# Designing a minibinder for a DUF659 domain-containing protein

The target is a DUF659 domain-containing protein from Poaceae.

Target sequence: MLRGGSRDKLGKALAKWFHANDIPGRKADCPYFRSAIKLAQECGQGVHIPTGKELDGKFLDMNYEDMEAHMAKFKDDWKEYGVTVMCDSWTERWLLMRLG

Starting binder: HSRRFRKYMKLGLRAVDEMLEIARKQGFPLEEAYEEMKEILKRVERNGGKDVEEAKEEISAILARERGKSPYSVLIEEMVPFLIEILLMAAFAQ

All structures and outcomes here are computed predictions, not measurements.

## Leucine 75 to phenylalanine, methionine 79 to leucine, leucine 88 to glutamate, methionine 89 to leucine

In binder helix 4, Leu75 touches target Trp78 and Tyr81, and Met79 touches target Phe74 and Trp78. Binder Met89 rests on target Tyr32, which Leu88 only grazes. What do these mutations do?

The modelled interaction gets stronger, and this design becomes the reference. Phe75 and Leu89 keep their partners, while Leu79 keeps only Phe74. Glu88 packs and hydrogen-bonds against Tyr32, a plausible gain, although binder Glu85 loses its own bond there.

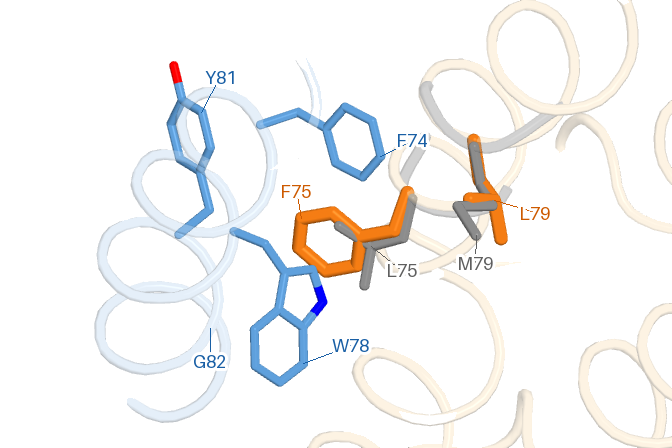
Leucine 75 to phenylalanine and methionine 79 to leucine near target Phe74, Trp78 and Tyr81, with old side chains gray, new ones orange and target residues blue. Throughout, dashed lines are the polar contacts of just the one model drawn; only those that persist from model to model count as bonds in the text.

## Alanine 15 to phenylalanine, glutamate 85 to lysine, glutamate 88 to lysine

Ala15, in binder helix 1, touches target Met71, while binder Glu85 and Glu88 meet target Met67 and Tyr32, respectively. How do a ring and two charge reversals fare?

The modelled interaction weakens. Phe15 adds target Phe74 and Lys85 keeps Met67, but Lys88 lets go of Tyr32. Losing that hydrogen bond may outweigh the extra packing.

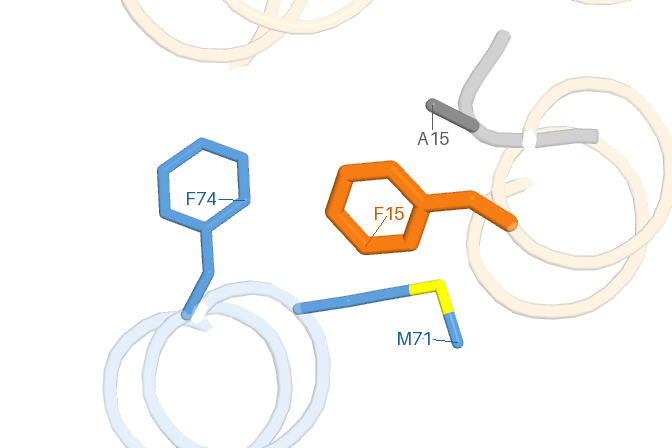
Alanine 15 to phenylalanine beside target Met71 and Phe74.

## Leucine 11 to valine, glutamate 85 to arginine, leucine 89 to alanine

From binder helix 1, Leu11 contacts target Tyr64, Met67, Glu68 and Met71. Binder Glu85 touches target Met67, and Leu89 target Tyr32. What follows from shortening both leucines and reversing a charge?

The modelled interaction gets far weaker, with no reliable placement of the binder. Valine and alanine may be too short to maintain the packing.

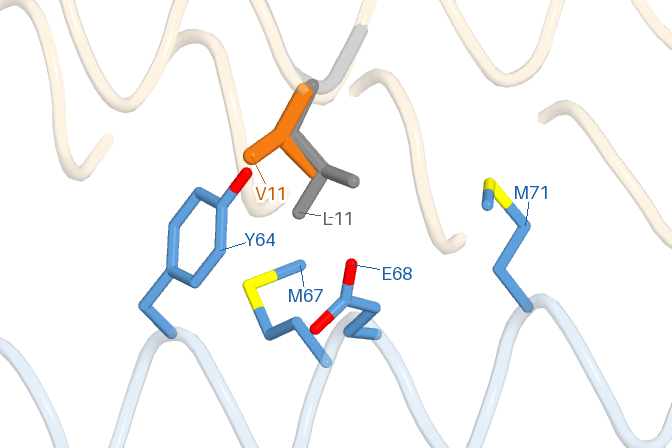
Leucine 11 to valine, laid onto the reference near target Tyr64, Met67, Glu68 and Met71.

## Arginine 4 to phenylalanine, isoleucine 22 to valine, leucine 79 to phenylalanine, leucine 89 to isoleucine

In binder helix 1, Arg4 touches target Leu60 and Ile22 target Trp78. Binder Leu79 and Leu89 meet target Phe74 and Tyr32, respectively. How much does hydrophobic shape matter?

This design's modelled interaction is much weaker. Phe4 keeps Leu60, but Val22 loses steady contact, Phe79 only brushes Trp78, and Ile89 barely reaches target Met67. Hydrophobicity apparently cannot substitute for fit.

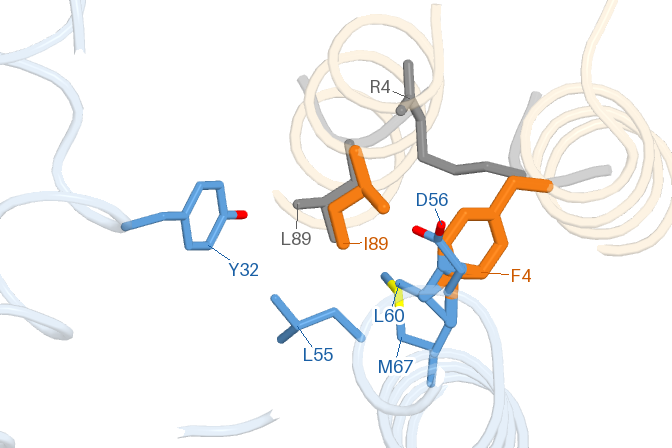
Arginine 4 to phenylalanine and leucine 89 to isoleucine near target Tyr32, Leu60 and Met67.

## Lysine 7 to asparagine, isoleucine 22 to lysine, phenylalanine 82 to glycine, leucine 89 to alanine

Binder Lys7 forms a salt bridge with target Asp61, and Phe82, in helix 4, contacts target Met67, His70, Met71 and Phe74. Binder Ile22 and Leu89 touch target Trp78 and Tyr32. What happens when all four change?

The modelled interaction weakens sharply, leaving the binding arrangement uncertain. Glycine removes a central ring and tends to destabilize helices, making it a likely contributor.

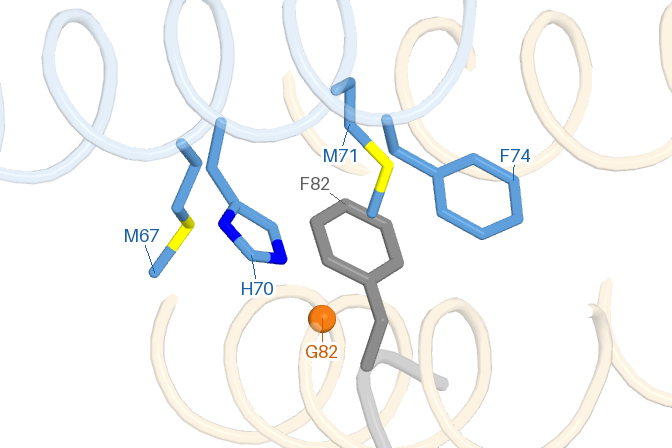
Phenylalanine 82 to glycine beside target Met67, His70, Met71 and Phe74.

## Glutamate 18 to isoleucine, glutamate 78 to tyrosine, leucine 79 to tryptophan, glutamate 88 to tryptophan

Binder Glu18, in helix 1, pairs with target Lys75, and Glu88 bonds to target Tyr32. Binder Glu78 and Leu79 touch target Phe74, with Glu78 near the like-charged target Asp77. What does more hydrophobic bulk bring?

It brings a weaker modelled interaction. The binder shifts, with Tyr78 hydrogen-bonding to target His70, Ile18 and Trp79 reaching target Met71, and Trp88 spreading over target Cys30, Pro31 and Tyr32. These contacts seemingly fail to repay the lost Lys75 salt bridge and Tyr32 bond.

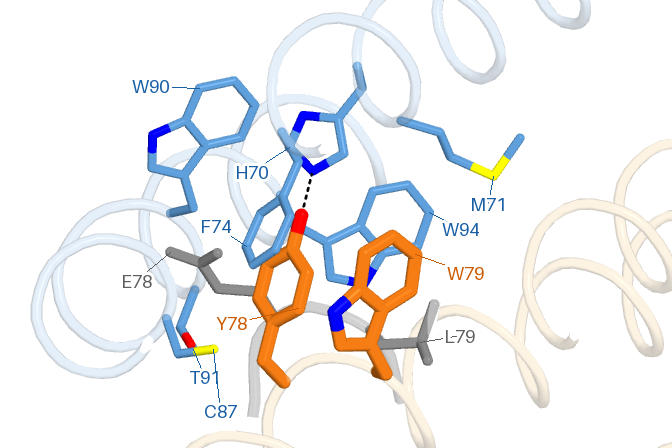
Glutamate 78 to tyrosine and leucine 79 to tryptophan near target His70, Met71, Phe74 and Trp90.

## Lysine 7 to glutamate, phenylalanine 82 to tyrosine, glutamate 88 to valine

Binder Lys7 pairs with target Asp61, Phe82 lies against target Met67, His70, Met71 and Phe74, and Glu88 bonds to target Tyr32. What comes of rearranging the polar groups?

The modelled interaction gets weaker. Tyr82 hydrogen-bonds to the Met67 backbone but leaves His70 and Phe74. Glu7 loses the salt bridge, and Val88 only packs on Tyr32, though binder Glu85 regains its bond there. An acid near Asp61 is probably unfavorable.

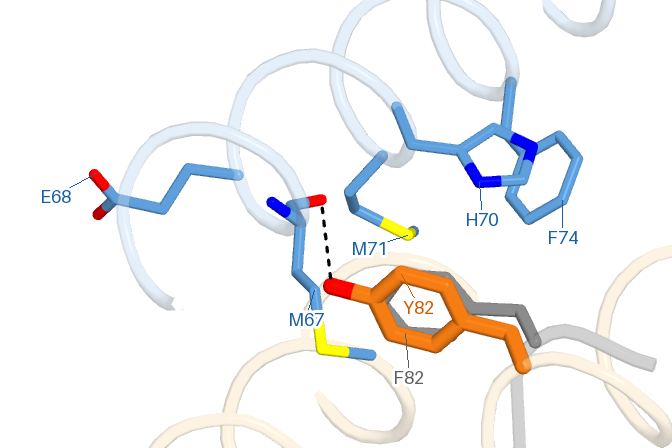
Phenylalanine 82 to tyrosine near target Met67, His70, Met71 and Phe74.

## Leucine 11 to isoleucine, alanine 15 to methionine, isoleucine 22 to glutamate, glutamate 85 to lysine

Binder Leu11 and Ala15 share target Met71, while Ile22 touches target Trp78 and Glu85 target Met67. How does this repacking turn out?

The modelled interaction is far weaker, and no dependable arrangement emerges. Isoleucine branches closer to the backbone than leucine and may fit poorly, while Glu22 brings charge to an aromatic contact.

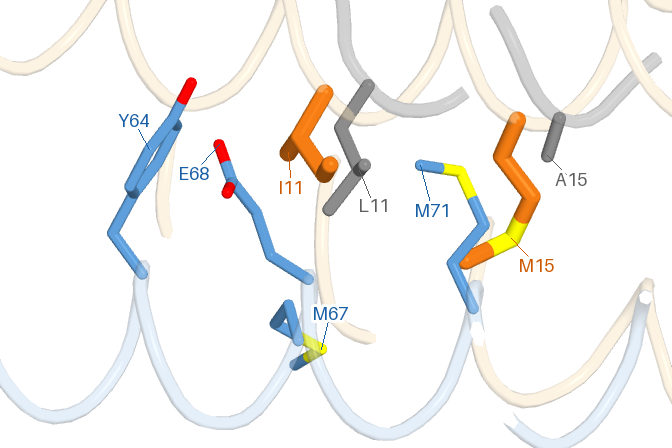
Leucine 11 to isoleucine and alanine 15 to methionine near target Tyr64, Met67 and Met71.

## Arginine 4 to serine, leucine 11 to proline, phenylalanine 28 to tyrosine, tyrosine 72 to threonine

Binder Arg4 touches target Leu60, and Leu11 the patch around target Tyr64. The binder's loop residue Phe28 meets target Trp78, and Tyr72, in helix 4, target Val85. What is the combined effect?

The modelled interaction weakens greatly, with no clear docking position. Proline probably disrupts helix 1, since it cannot donate a backbone hydrogen bond.

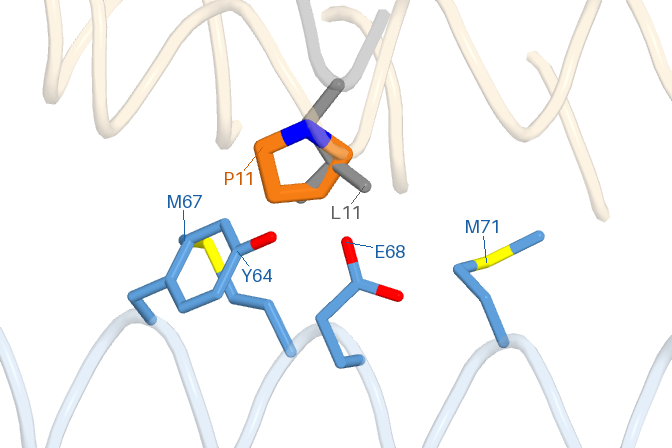
Leucine 11 to proline beside target Tyr64, Met67, Glu68 and Met71.

## Arginine 14 to glutamine, glutamine 26 to leucine, glutamate 78 to lysine, glutamate 85 to leucine

In binder helix 1, Arg14 pairs with target Glu68 and Gln26 touches target Trp78. Binder Glu78 meets target Phe74 near Asp77, and Glu85 target Met67. What does redistributing charge achieve?

The result is a much weaker modelled interaction and an unsettled placement. Gln14 cannot form the salt bridge, which may contribute, but no contacts are available to confirm it.

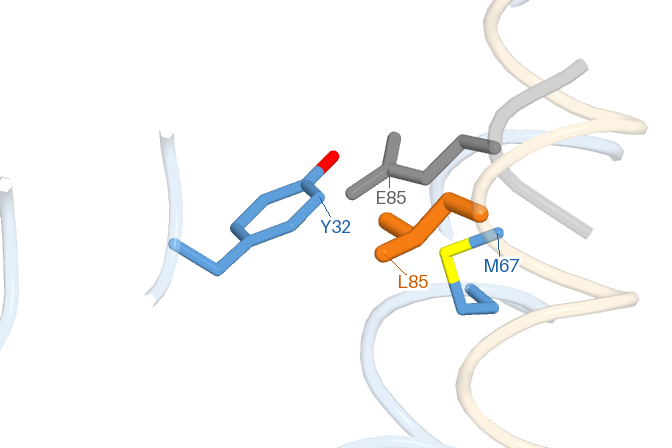
Glutamate 85 to leucine near target Tyr32 and Met67.

## Arginine 3 to methionine, isoleucine 86 to tyrosine, glutamine 94 to tyrosine

Binder Arg3 bonds to the backbone of target Asp56 and pairs with target Asp61. Binder Ile86 touches target Met67, while the terminal Gln94 has no steady partner. How do these replacements compare?

They make the modelled interaction far weaker. Neither Met3 nor Tyr94 holds a contact. Tyr86 keeps Met67, but binder Phe82 loses target Met67 and Met71, suggesting crowding on top of the lost arginine anchor.

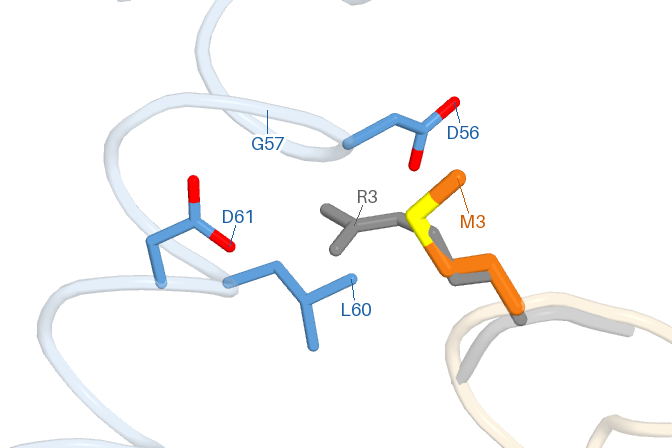
Arginine 3 to methionine near target Asp56 and Asp61.

## Arginine 4 to methionine, lysine 7 to tryptophan, tyrosine 8 to leucine, proline 71 to leucine

Binder Arg4, Lys7 and Tyr8 together cover target Leu60, Asp61, Tyr64 and Met67. Pro71, in binder helix 4, grazes target Trp94. Does a more hydrophobic surface suit this site?

Here the modelled interaction gets much weaker, and the binder's position is unresolved. Removing two positive charges near Asp61, along with the Tyr8 ring, may be responsible.

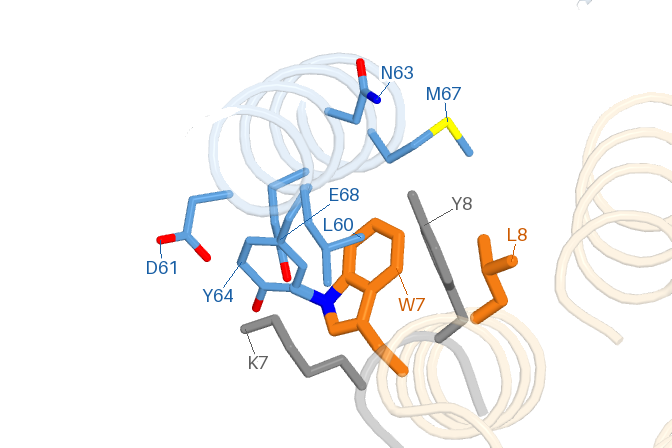
Lysine 7 to tryptophan and tyrosine 8 to leucine near target Leu60, Asp61 and Tyr64.

## Lysine 7 to glutamate, leucine 11 to phenylalanine, leucine 89 to proline

Binder Lys7 pairs with target Asp61, Leu11 packs around target Tyr64 and Met67, and Leu89 touches target Tyr32. Where do these mutations lead?

The modelled interaction becomes far weaker, without a trustworthy complex. Charge repulsion, an oversized ring and a proline in helix 4 are all plausible causes.

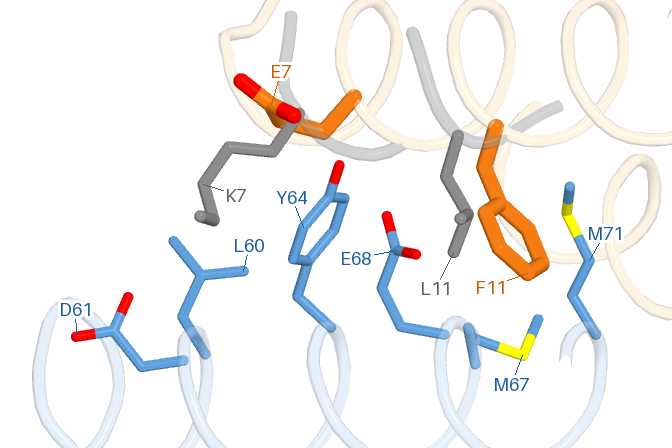
Leucine 11 to phenylalanine and lysine 7 to glutamate near target Asp61, Tyr64 and Met67.

## Leucine 11 to tyrosine, leucine 89 to isoleucine, glutamine 94 to asparagine

Binder Leu11 meets target Tyr64, Met67, Glu68 and Met71, Leu89 meets target Tyr32, and Gln94 is free. What about one ring and two conservative swaps?

The modelled interaction again weakens greatly, with no convincing placement. Tyr11 may not fit, though Ile89 also appeared in an earlier, much weaker design.

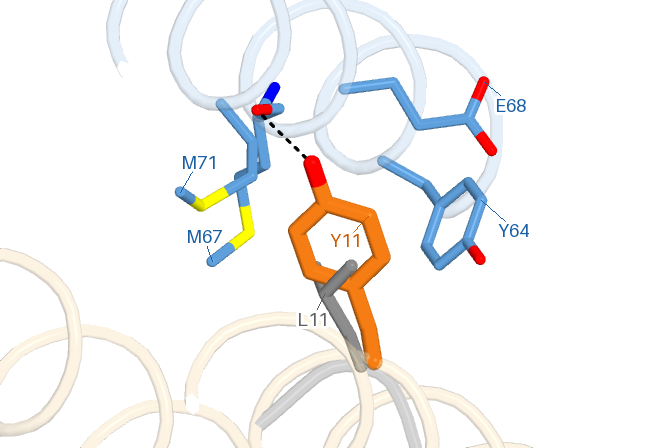
Leucine 11 to tyrosine beside target Tyr64, Met67, Glu68 and Met71.

## Tyrosine 34 to leucine, glutamate 78 to aspartate, phenylalanine 82 to tryptophan

Tyr34, in binder helix 2, has no steady target contact in the reference. Binder Glu78 touches target Phe74 near Asp77, and Phe82 covers target Met67, His70, Met71 and Phe74. What do a shorter acid and a larger ring do?

The modelled interaction gets stronger, making this the new reference. Asp78 keeps Phe74, hydrogen-bonds to target Trp78 and pairs with target Arg98. Trp82 gives up Phe74 but keeps its other partners and bonds to the Met67 backbone. Leu34 makes no steady contact. Better-placed polar groups probably help, though no mutation is tested alone.

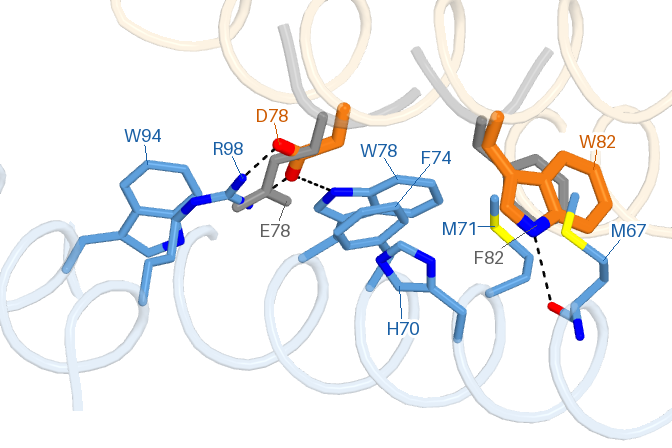
Phenylalanine 82 to tryptophan and glutamate 78 to aspartate near target Met67, Trp78 and Arg98.

## Arginine 4 to tyrosine, aspartate 78 to asparagine, leucine 89 to lysine

Binder Arg4 touches target Leu60, Asp78 engages target Phe74, Trp78 and Arg98, and Leu89 rests on target Tyr32. How does the interface respond?

The modelled interaction gets far weaker. Tyr4 adds a hydrogen bond to target Asp61 and Asn78 one to the target Leu99 backbone, but Asn78 loses Trp78 and Arg98. Lys89 leaves Tyr32 for target Met67. The missing salt bridge and Tyr32 packing likely both matter.

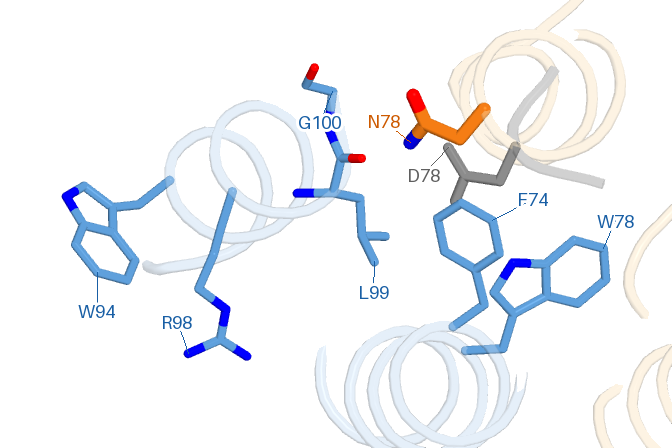
Aspartate 78 to asparagine near target Trp78, Arg98 and Leu99.

## Arginine 3 to tryptophan, leucine 11 to tryptophan, tyrosine 72 to arginine, leucine 89 to glutamate

Binder Arg3 holds target Asp56 and Asp61, and Leu11 touches target Tyr64, Met67 and Glu68. Binder Tyr72 meets target Tyr81 and Val85, and Leu89 target Tyr32. What happens when charged and hydrophobic roles are exchanged?

The modelled interaction is much weaker, and the binder cannot be placed with confidence. Trp3 forfeits a salt bridge, Trp11 may crowd its patch, and the new charges may suit their packing partners poorly.

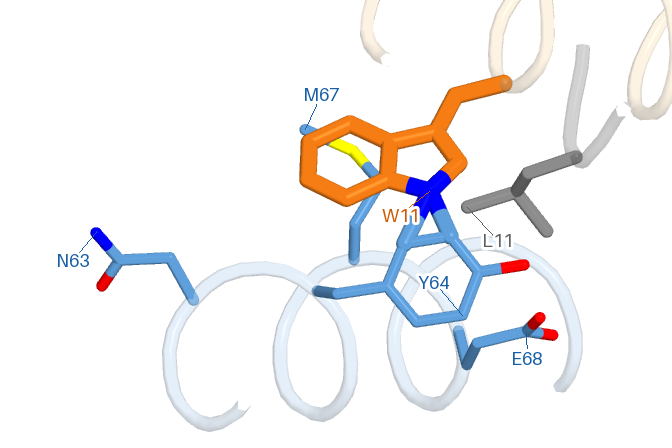
Leucine 11 to tryptophan near target Tyr64, Met67 and Glu68.

## What this target wants from a binder

The best design carries Leu34, Phe75, Asp78, Leu79, Trp82, Glu88 and Leu89. Its predicted interface is confident, and its modelled interaction is far stronger than the starting binder's.

Final binder: HSRRFRKYMKLGLRAVDEMLEIARKQGFPLEEALEEMKEILKRVERNGGKDVEEAKEEISAILARERGKSPYSVFIEDLVPWLIEILELAAFAQ

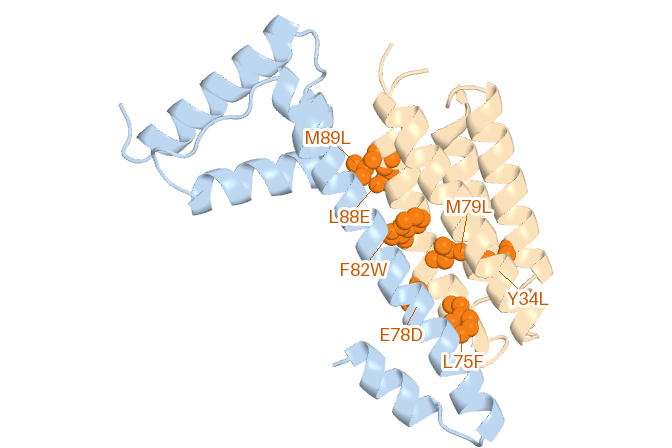
The final complex, with the target pale blue, the binder pale orange and side chains that differ from the start as orange spheres.

Along binder helix 1, the predictions favor complementary charges: Arg3 and Lys7 for target Asp61, Arg14 for target Glu68, and Glu18 for target Lys75. Between them, binder Tyr8 and Leu11 pack around target Tyr64.

Along helix 4, they favor Phe75 against target Trp78, Tyr81 and Trp94, a short acid at 78 for target Arg98, and Leu79 against target Met71 and Trp78. Position 82 suits a large ring that can hydrogen-bond to the target Met67 backbone while still packing on His70. Target Tyr32 suits a hydrogen-bonding glutamate at 88 beside a leucine at 89.

Because mutations come in groups, these preferences remain inferences. Still, every design that replaces Leu11 or Leu89 has a far weaker modelled interaction. The predictions also argue against proline or glycine within the contacting helices, and against trading salt bridges for hydrophobic bulk.